Client: The target is RNA pyrophosphohydrolase from Xanthomonas campestris pv. campestris: MIDPDGFRPNVGIVLMREDGQVFWARRVRRDGWQFPQGGMNTDETPVEAMYRELREETGLLPEHVELLGATPGWLRYRLPSRAVRRNERQVCIGQKQVWFLLQFTGQESHLKLDHTDSPEFDHWRWVDFWYPVEHVVMFKRGVYARALRHLAPLAQTVAGPAAVGVMPQRALEAWLPGSSAAGHDRPRKRPRKRGGVLPVRINND

The starting nanobody, numbered sequentially along its chain, is: QLQLVESGGGLVQAGGSMRLSCAASRNVPLILMGWHRQAPGKQRELVAKIDLVGGNYADSVKGRFTISRDNTKNTVYLQMNSLKVEDTAVYYCAAGGTVSGWDYWGQGTQVTVSS

This is the structural model for those sequences.
Amino acid sequence: MIDPDGFRPNVGIVLMREDGQVFWARRVRRDGWQFPQGGMNTDETPVEAMYRELREETGLLPEHVELLGATPGWLRYRLPSRAVRRNERQVCIGQKQVWFLLQFTGQESHLKLDHTDSPEFDHWRWVDFWYPVEHVVMFKRGVYARALRHLAPLAQTVAGPAAVGVMPQRALEAWLPGSSAAGHDRPRKRPRKRGGVLPVRINND
Amino acid sequence: QLQLVESGGGLVQAGGSMRLSCAASRNVPLILMGWHRQAPGKQRELVAKIDLVGGNYADSVKGRFTISRDNTKNTVYLQMNSLKVEDTAVYYCAAGGTVSGWDYWGQGTQVTVSS
Repeated sequence: MIDPDGFRPNVGIVLMREDGQVFWARRVRRDGWQFPQGGMNTDETPVEAMYRELREETGLLPEHVELLGATPGWLRYRLPSRAVRRNERQVCIGQKQVWFLLQFTGQESHLKLDHTDSPEFDHWRWVDFWYPVEHVVMFKRGVYARALRHLAPLAQTVAGPAAVGVMPQRALEAWLPGSSAAGHDRPRKRPRKRGGVLPVRINND
Repeated sequence: QLQLVESGGGLVQAGGSMRLSCAASRNVPLILMGWHRQAPGKQRELVAKIDLVGGNYADSVKGRFTISRDNTKNTVYLQMNSLKVEDTAVYYCAAGGTVSGWDYWGQGTQVTVSS
């Protein structure tokens, strides 16, 4: 389902070990590595979509993770021009995403990339928290930087500041409002300068 | 033992508005909260649901009803506008600790829409 502004709702998943390293996976059909992500169905809440995508792309069930938090609101990015399919009734010009931070509490034997008939990934590894911002395809680097900046304080409460580290200089440049990457849109909401993450895992005590 | 306590039901004329509230008796982790309804002689149906991030609505109420929650109080609200006679039902608050099901249910509150 595409919204009136041409954006498809989507969820992204940052799956993190207790030591701060994050799940990083290689796509089957295209050369390139990314976080798990996927579109929302019309009858789903964002958390429902997140658990469905987690299962479909990694085989992990809710009992294998702990939900630590999510980014506030939608983070938007535009598709490159050649990826826009103009022969459809509703043209999708980009995606709008909510990103979730999950702590991995299962075992690596629970990871099953071939869980479905059409797997998204064929390889995976753990990488440093900020590594993906510099290694994902160019048009996603802005939204990755924004997502990880919002989630880093929560990640630090689990893994500690040293294990998470600091946003690399190049990632900071991609995050700044007004960066010139052609596929990136700014959110249409009021600017804000907060910690940038939902602080609750599931209702604070 | 967790209890869900509804409030705000009653009688309203068609075209009117009503707000339902539901609070959990304890501050326990609840990912999913929502409202179902059961009209006389009908099966219970989902009206709206909301997680920690966003909500979803049945087609029959989309654009007229708004679900919201206060995560600091484990309280969910249903603002019902442009009410129709067919919205007459017992409305049940529900909640779950996961998204796979509804673990907790309220006793229900009657909403009656008349002209």

Consultant: All structures and outcomes here are computed predictions, not measurements.

Client: What does V99Y do to the nanobody?

Consultant: It is predicted to be strongly deleterious. V99 in CDR3 rests against target V47, E48 and Y51, and with tyrosine the binder has no reliable placement. The ring may be too large for that spot.

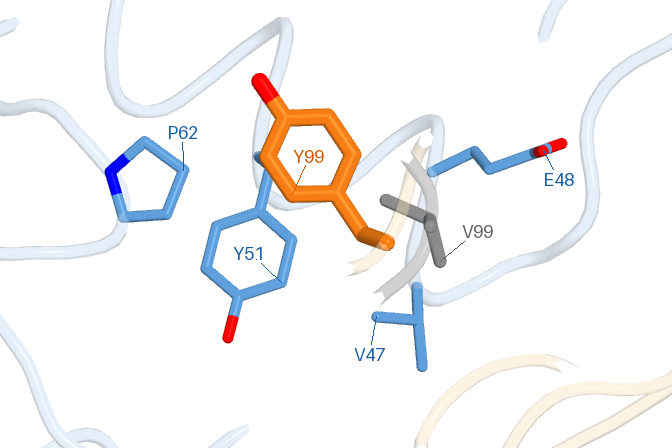
V99Y, with the old side chain gray, the new one orange, and target V47, E48, Y51 and P62 blue. In every panel, a dashed line is a polar contact in that particular model; some don't hold up in repeat predictions, and the text doesn't count them.

Client: What about L30F+I31L+N56K+G97L?

Consultant: Also strongly deleterious in the prediction. In the reference, binder I31 touches target V47, and binder N56 hydrogen-bonds to the backbone of target T42 and E44; the other two positions make no lasting contact. The mutant cannot be placed with confidence, and no single mutation can be blamed.

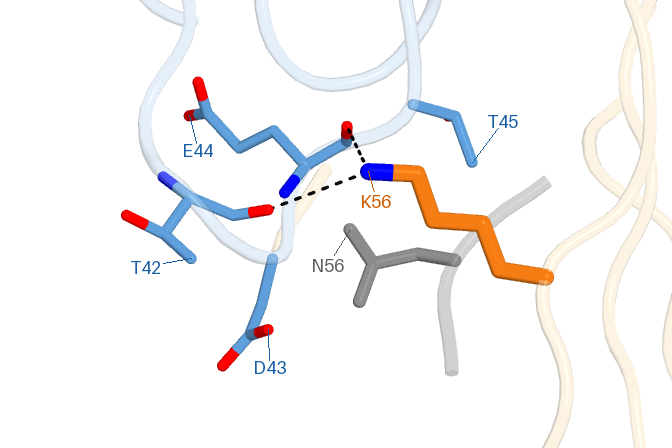
N56K beside target T42, D43, E44 and T45.

Client: And N27S+K49Q?

Consultant: The predicted effect is severely deleterious, leaving the pose uncertain. K49 in CDR2 forms a salt bridge with target E48 and a hydrogen bond to the backbone of target D43, while binder N27 has no stable contact. Glutamine lacks the charge for that bridge, a likely cause, though K49Q is not tested alone.

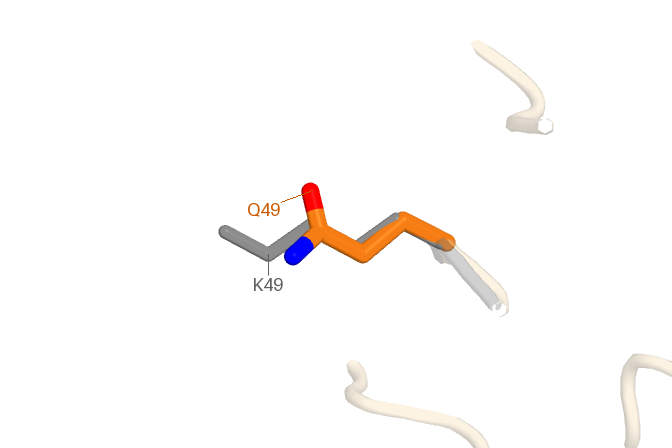
K49Q, with the reference overlaid on the mutant's pose.

Client: How does I31L+G97T fare?

Consultant: It is predicted to be beneficial and becomes the reference. Binder L31 lies against target V47 as isoleucine did, and position 97 in CDR3 still makes no lasting contact, so the contacts do not explain the gain.

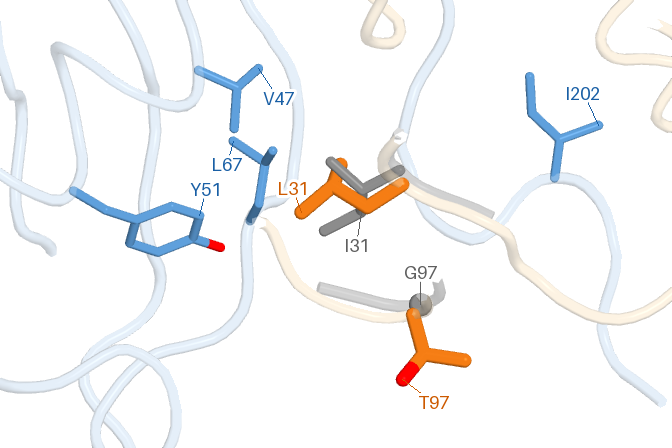
I31L+G97T with target V47, Y51, L67 and I202.

Client: What happens with L31I+L52F+G55A+N56Y?

Consultant: This mutant is predicted to be slightly beneficial and is carried forward. Binder Y56 lies against target T42 and D43, giving up the asparagine's hydrogen bonds to the target backbone. Binder I31 and F52 only graze target V47, and A55, like the glycine before it, brushes target T45. Binder L32 also gains contact with target E48. New packing may offset the lost bonds, but the credit belongs to the set.

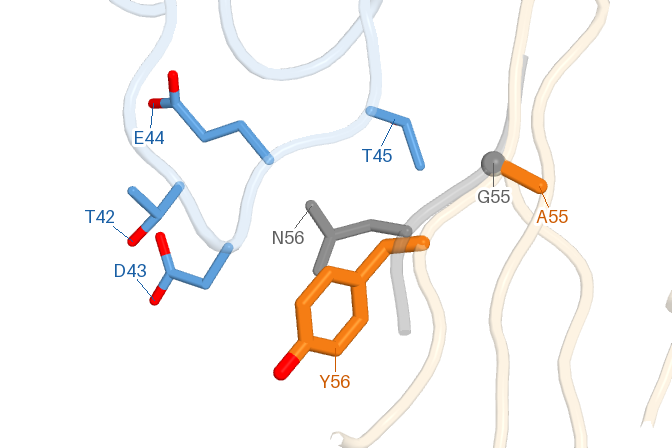
G55A+N56Y beside target T42, D43, E44 and T45.

Client: And T97R by itself?

Consultant: A slightly beneficial effect is predicted, so R97 joins the reference. Neither threonine nor arginine touches the target consistently, which leaves the reason unclear.

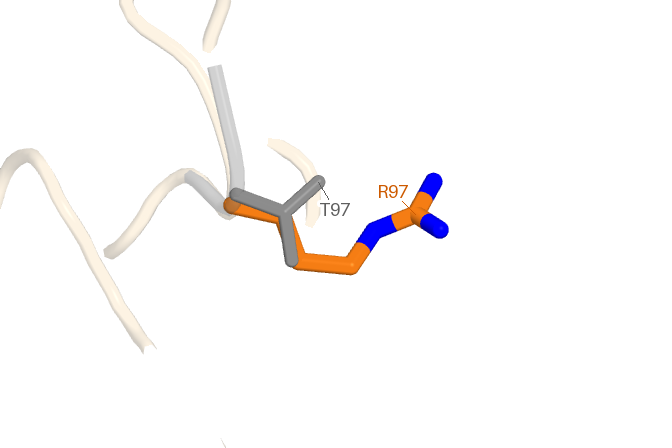
T97R, with no target residue near enough to show.

Client: What does G101P do?

Consultant: It is predicted to be neutral and is not kept. Binder position 101 has no regular partner with either residue. Binder V53 picks up a contact with target I202, without evident benefit.

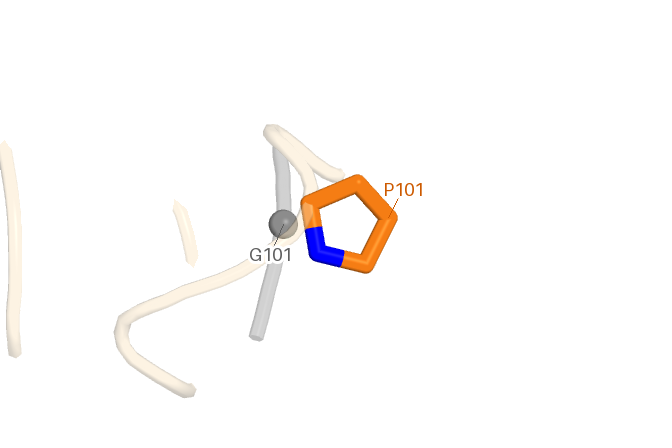
A close view of G101P.

Client: How about L32K?

Consultant: That one is predicted to be strongly deleterious. L32 in CDR1 leans on target E48, and although lysine could in principle pair with glutamate, no dependable pose emerges. The site may need leucine's nonpolar shape more than another positive charge, since binder K49 already pairs with that glutamate.

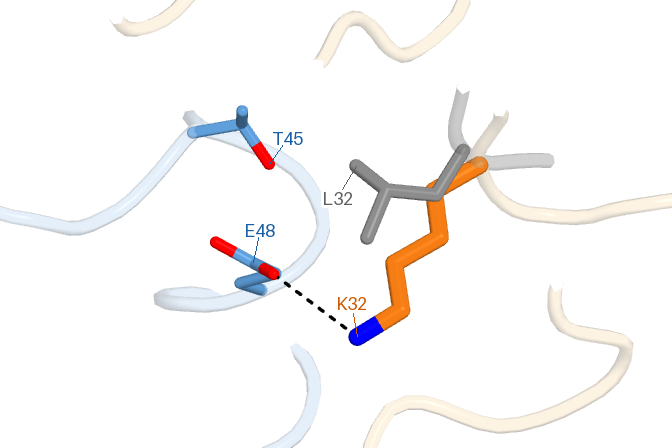
L32K near target T45 and E48.

Client: What comes of I31L+F52L+Y56N+G101P?

Consultant: The prediction is strongly deleterious. In the current reference, binder F52 sits against target V47 and L67. The mutant shifts, with L52 meeting target V47, G69, L198 and I202. Binder N56 bonds to the backbone of target T42, while binder L31 and P101 make no steady contact. Binder L32 loses target E48, and binder V99 loses target V47 and E48. New contacts near the target's C terminus apparently cannot replace those on the helix.

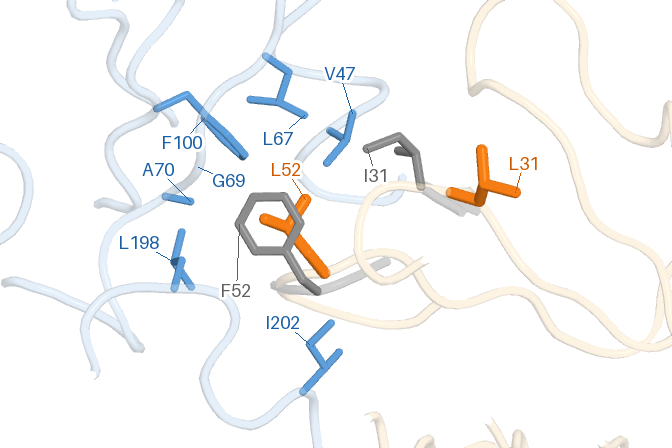
I31L+F52L overlaid in the mutant's pose, with target V47, L67, G69, L198 and I202.

Client: And D51N+V53W?

Consultant: The pair is predicted to be severely deleterious, with no trustworthy pose. Binder D51 hydrogen-bonds to target T45 and the backbone of target V47, while binder V53 nestles against target P46, V98 and F100. Aspartate suits the start of a helix, where backbone NH groups are exposed. Asparagine may serve less well there, or tryptophan may overfill the nonpolar patch.

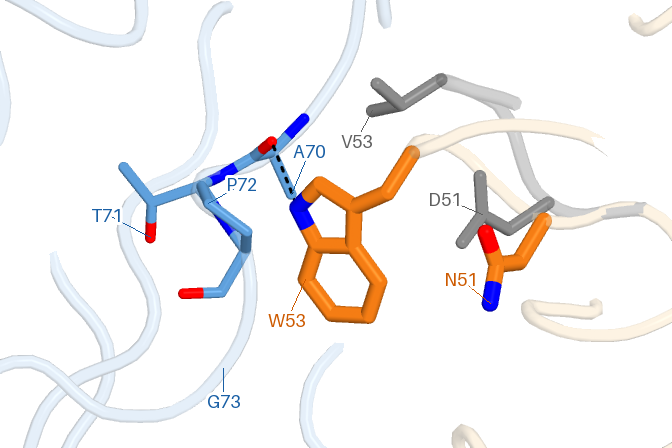
D51N+V53W overlaid in the mutant's pose, with target A70, T71, P72 and G73.

Client: What about I31L+G96A+T98G+S100E?

Consultant: A strongly deleterious result is predicted. Binder I31 only skims target V47, and the mutated CDR3 residues have no stable contacts, yet the mutant finds no convincing placement. The contacts do not account for this; a change in loop shape is one possibility.

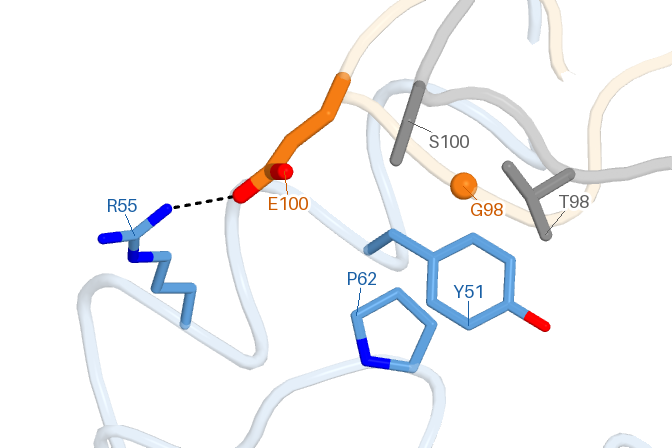
T98G+S100E with target Y51, R55 and P62.

Client: What does F52L do alone?

Consultant: It is predicted to be deleterious. The binder moves, and position 52 trades target V47 and L67 for L198. Binder V53 gains contacts with target V47, L198 and V200, but binder L32 leaves target E48 and binder K49 loses its hydrogen bond to target D43. In this background, the aromatic ring seems to help hold the pose.

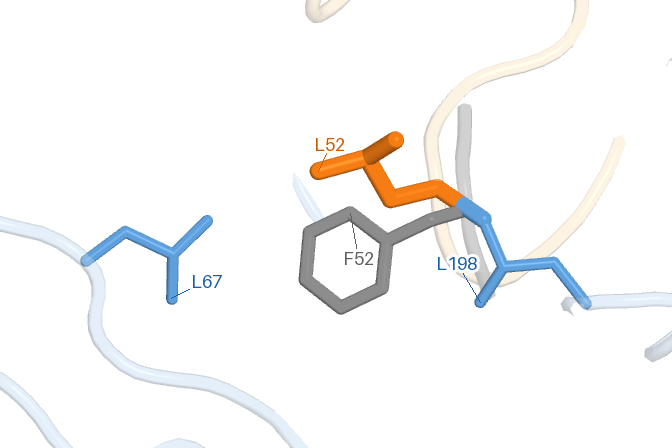
F52L overlaid in the mutant's pose, with target L67 and L198.

Client: And V53F+Y56T?

Consultant: This mutant is predicted to be highly deleterious, and its placement is uncertain. Phenylalanine may crowd target P46, V98 and F100 where valine fits, and threonine offers less surface than tyrosine to target T42 and D43. Either or both could be responsible.

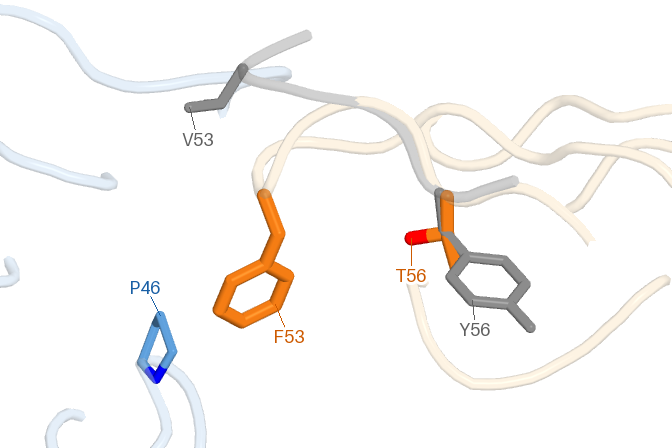
V53F+Y56T overlaid in the mutant's pose, with target P46.

Client: How does Y56N+R97G turn out?

Consultant: Strongly deleterious, by prediction, although both mutations restore starting residues. Binder Y56 covers target T42 and D43, binder R97 has no steady partner, and without them no reliable pose appears. The starting design does adopt a pose with asparagine and glycine, so their effect probably depends on the surrounding sequence.

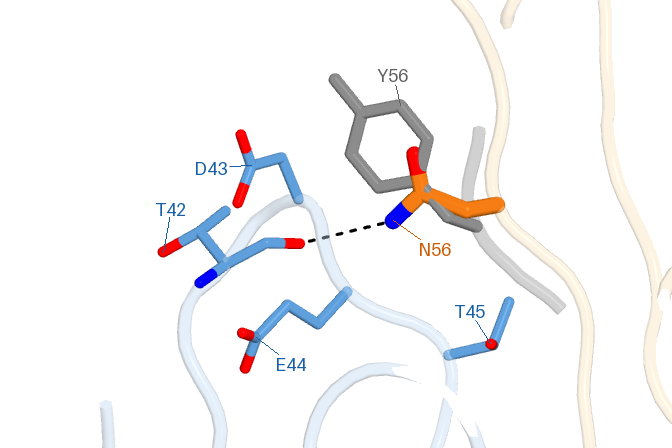
Y56N beside target T42, D43, E44 and T45.

Client: And A55G+Y56N+R97G+G101P?

Consultant: It too is predicted to be strongly deleterious. Binder N56 regains its hydrogen bonds to the backbone of target T42 and E44, G55 still brushes target T45, and binder positions 97 and 101 remain without lasting contacts. Binder F52 and T98 gain some packing, but binder L32, D51 and V99 lose theirs against target E48, T45 and V47, respectively. Those losses may outweigh the restored bonds.

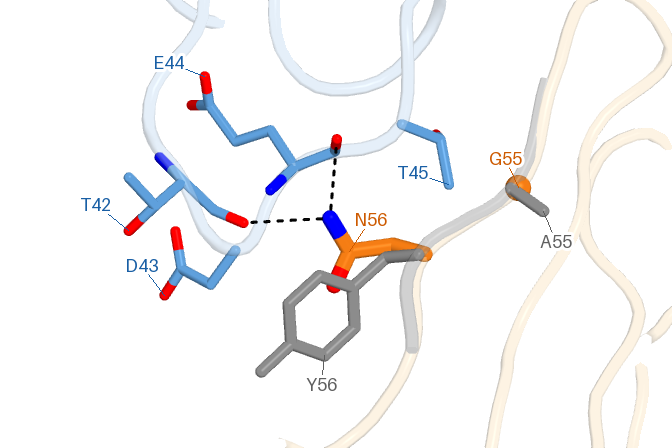
A55G+Y56N with target T42, D43, E44 and T45.

Client: What about L32Y+V99L?

Consultant: The predicted effect is severely deleterious, with no credible pose. Binder L32 and V99 both touch target E48, and V99 also meets target V47 and Y51. Both replacements are larger, suggesting limited room along this helix, though their effects cannot be separated.

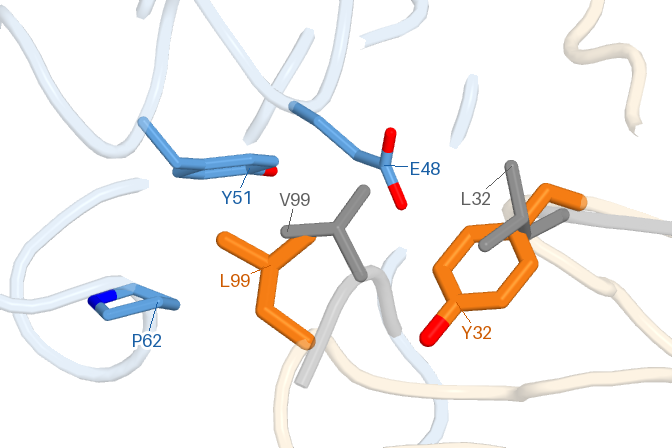
L32Y+V99L overlaid in the mutant's pose, with target E48, Y51 and P62.

Client: How does F52L+A55S+G101P+W102Y compare?

Consultant: It is predicted to be neutral, so the reference stands. Binder L52 only grazes target V47 and L67, S55 brushes target T45 as alanine did, and binder positions 101 and 102 still lack steady contacts. Binder T98 gains contact with target P62. Since F52L alone is deleterious, its companions appear to compensate, though how is unclear.

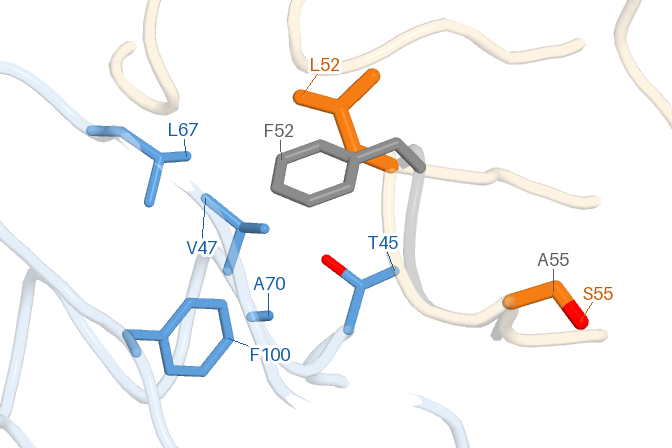
F52L+A55S with target T45, V47, L67, A70 and F100.

Client: And L32W+I50L+G54I+Y56R?

Consultant: This set is predicted to be strongly deleterious and has no dependable placement. It alters binder L32 and Y56, which rest on target E48 and on target T42 and D43, respectively. Binder I50 and G54 lightly touch target T45, and G54 also skims target P46. Added bulk at 32 or 54 could interfere, but no cause is isolated.

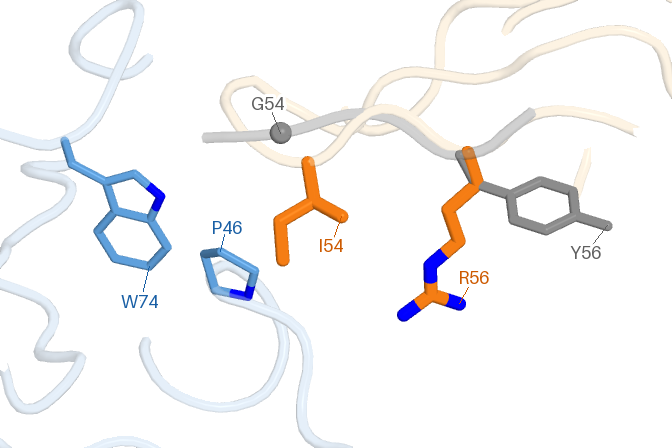
G54I+Y56R overlaid in the mutant's pose, with target P46 and W74.

Client: Which design comes out best overall?

Consultant: The reference established by T97R, which differs from the start by L52F+G55A+N56Y+G97R, position 31 having returned to isoleucine. Together these mutations are predicted to be strongly beneficial, and the interface is modelled with confidence.

Its sequence is: QLQLVESGGGLVQAGGSMRLSCAASRNVPLILMGWHRQAPGKQRELVAKIDFVGAYYADSVKGRFTISRDNTKNTVYLQMNSLKVEDTAVYYCAAGRTVSGWDYWGQGTQVTVSS

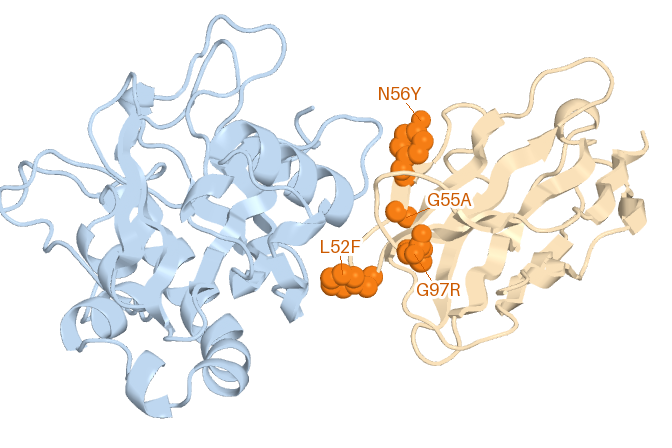
The final complex, with the target pale blue, the binder pale orange and side chains that differ from the start as orange spheres.

Client: What does this target want from a binder?

Consultant: The predictions favor an interface carried mainly by CDR2, against the target's T42 to T45 loop and the helix that follows. On the binder, that means a positive K49 for target E48, a hydrogen-bond-accepting D51 for target T45 and the V47 backbone, and a compact, nonpolar V53 for target P46, V98 and F100. Aromatic residues suit binder position 52, against target V47 and L67, and position 56, against target T42 and D43, although leucine is tolerated at 52 in some backgrounds. Support for binder positions 49, 51, 53 and 56 comes only from contacts and combined mutations.

Along the target helix, the predictions favor modest aliphatic side chains at binder L32 and V99, and they slightly prefer arginine to threonine at binder position 97. They argue against lysine at 32 and tyrosine at 99 and, less directly, against removing the charges at 49 and 51 or adding bulk at 32, 53 and 54.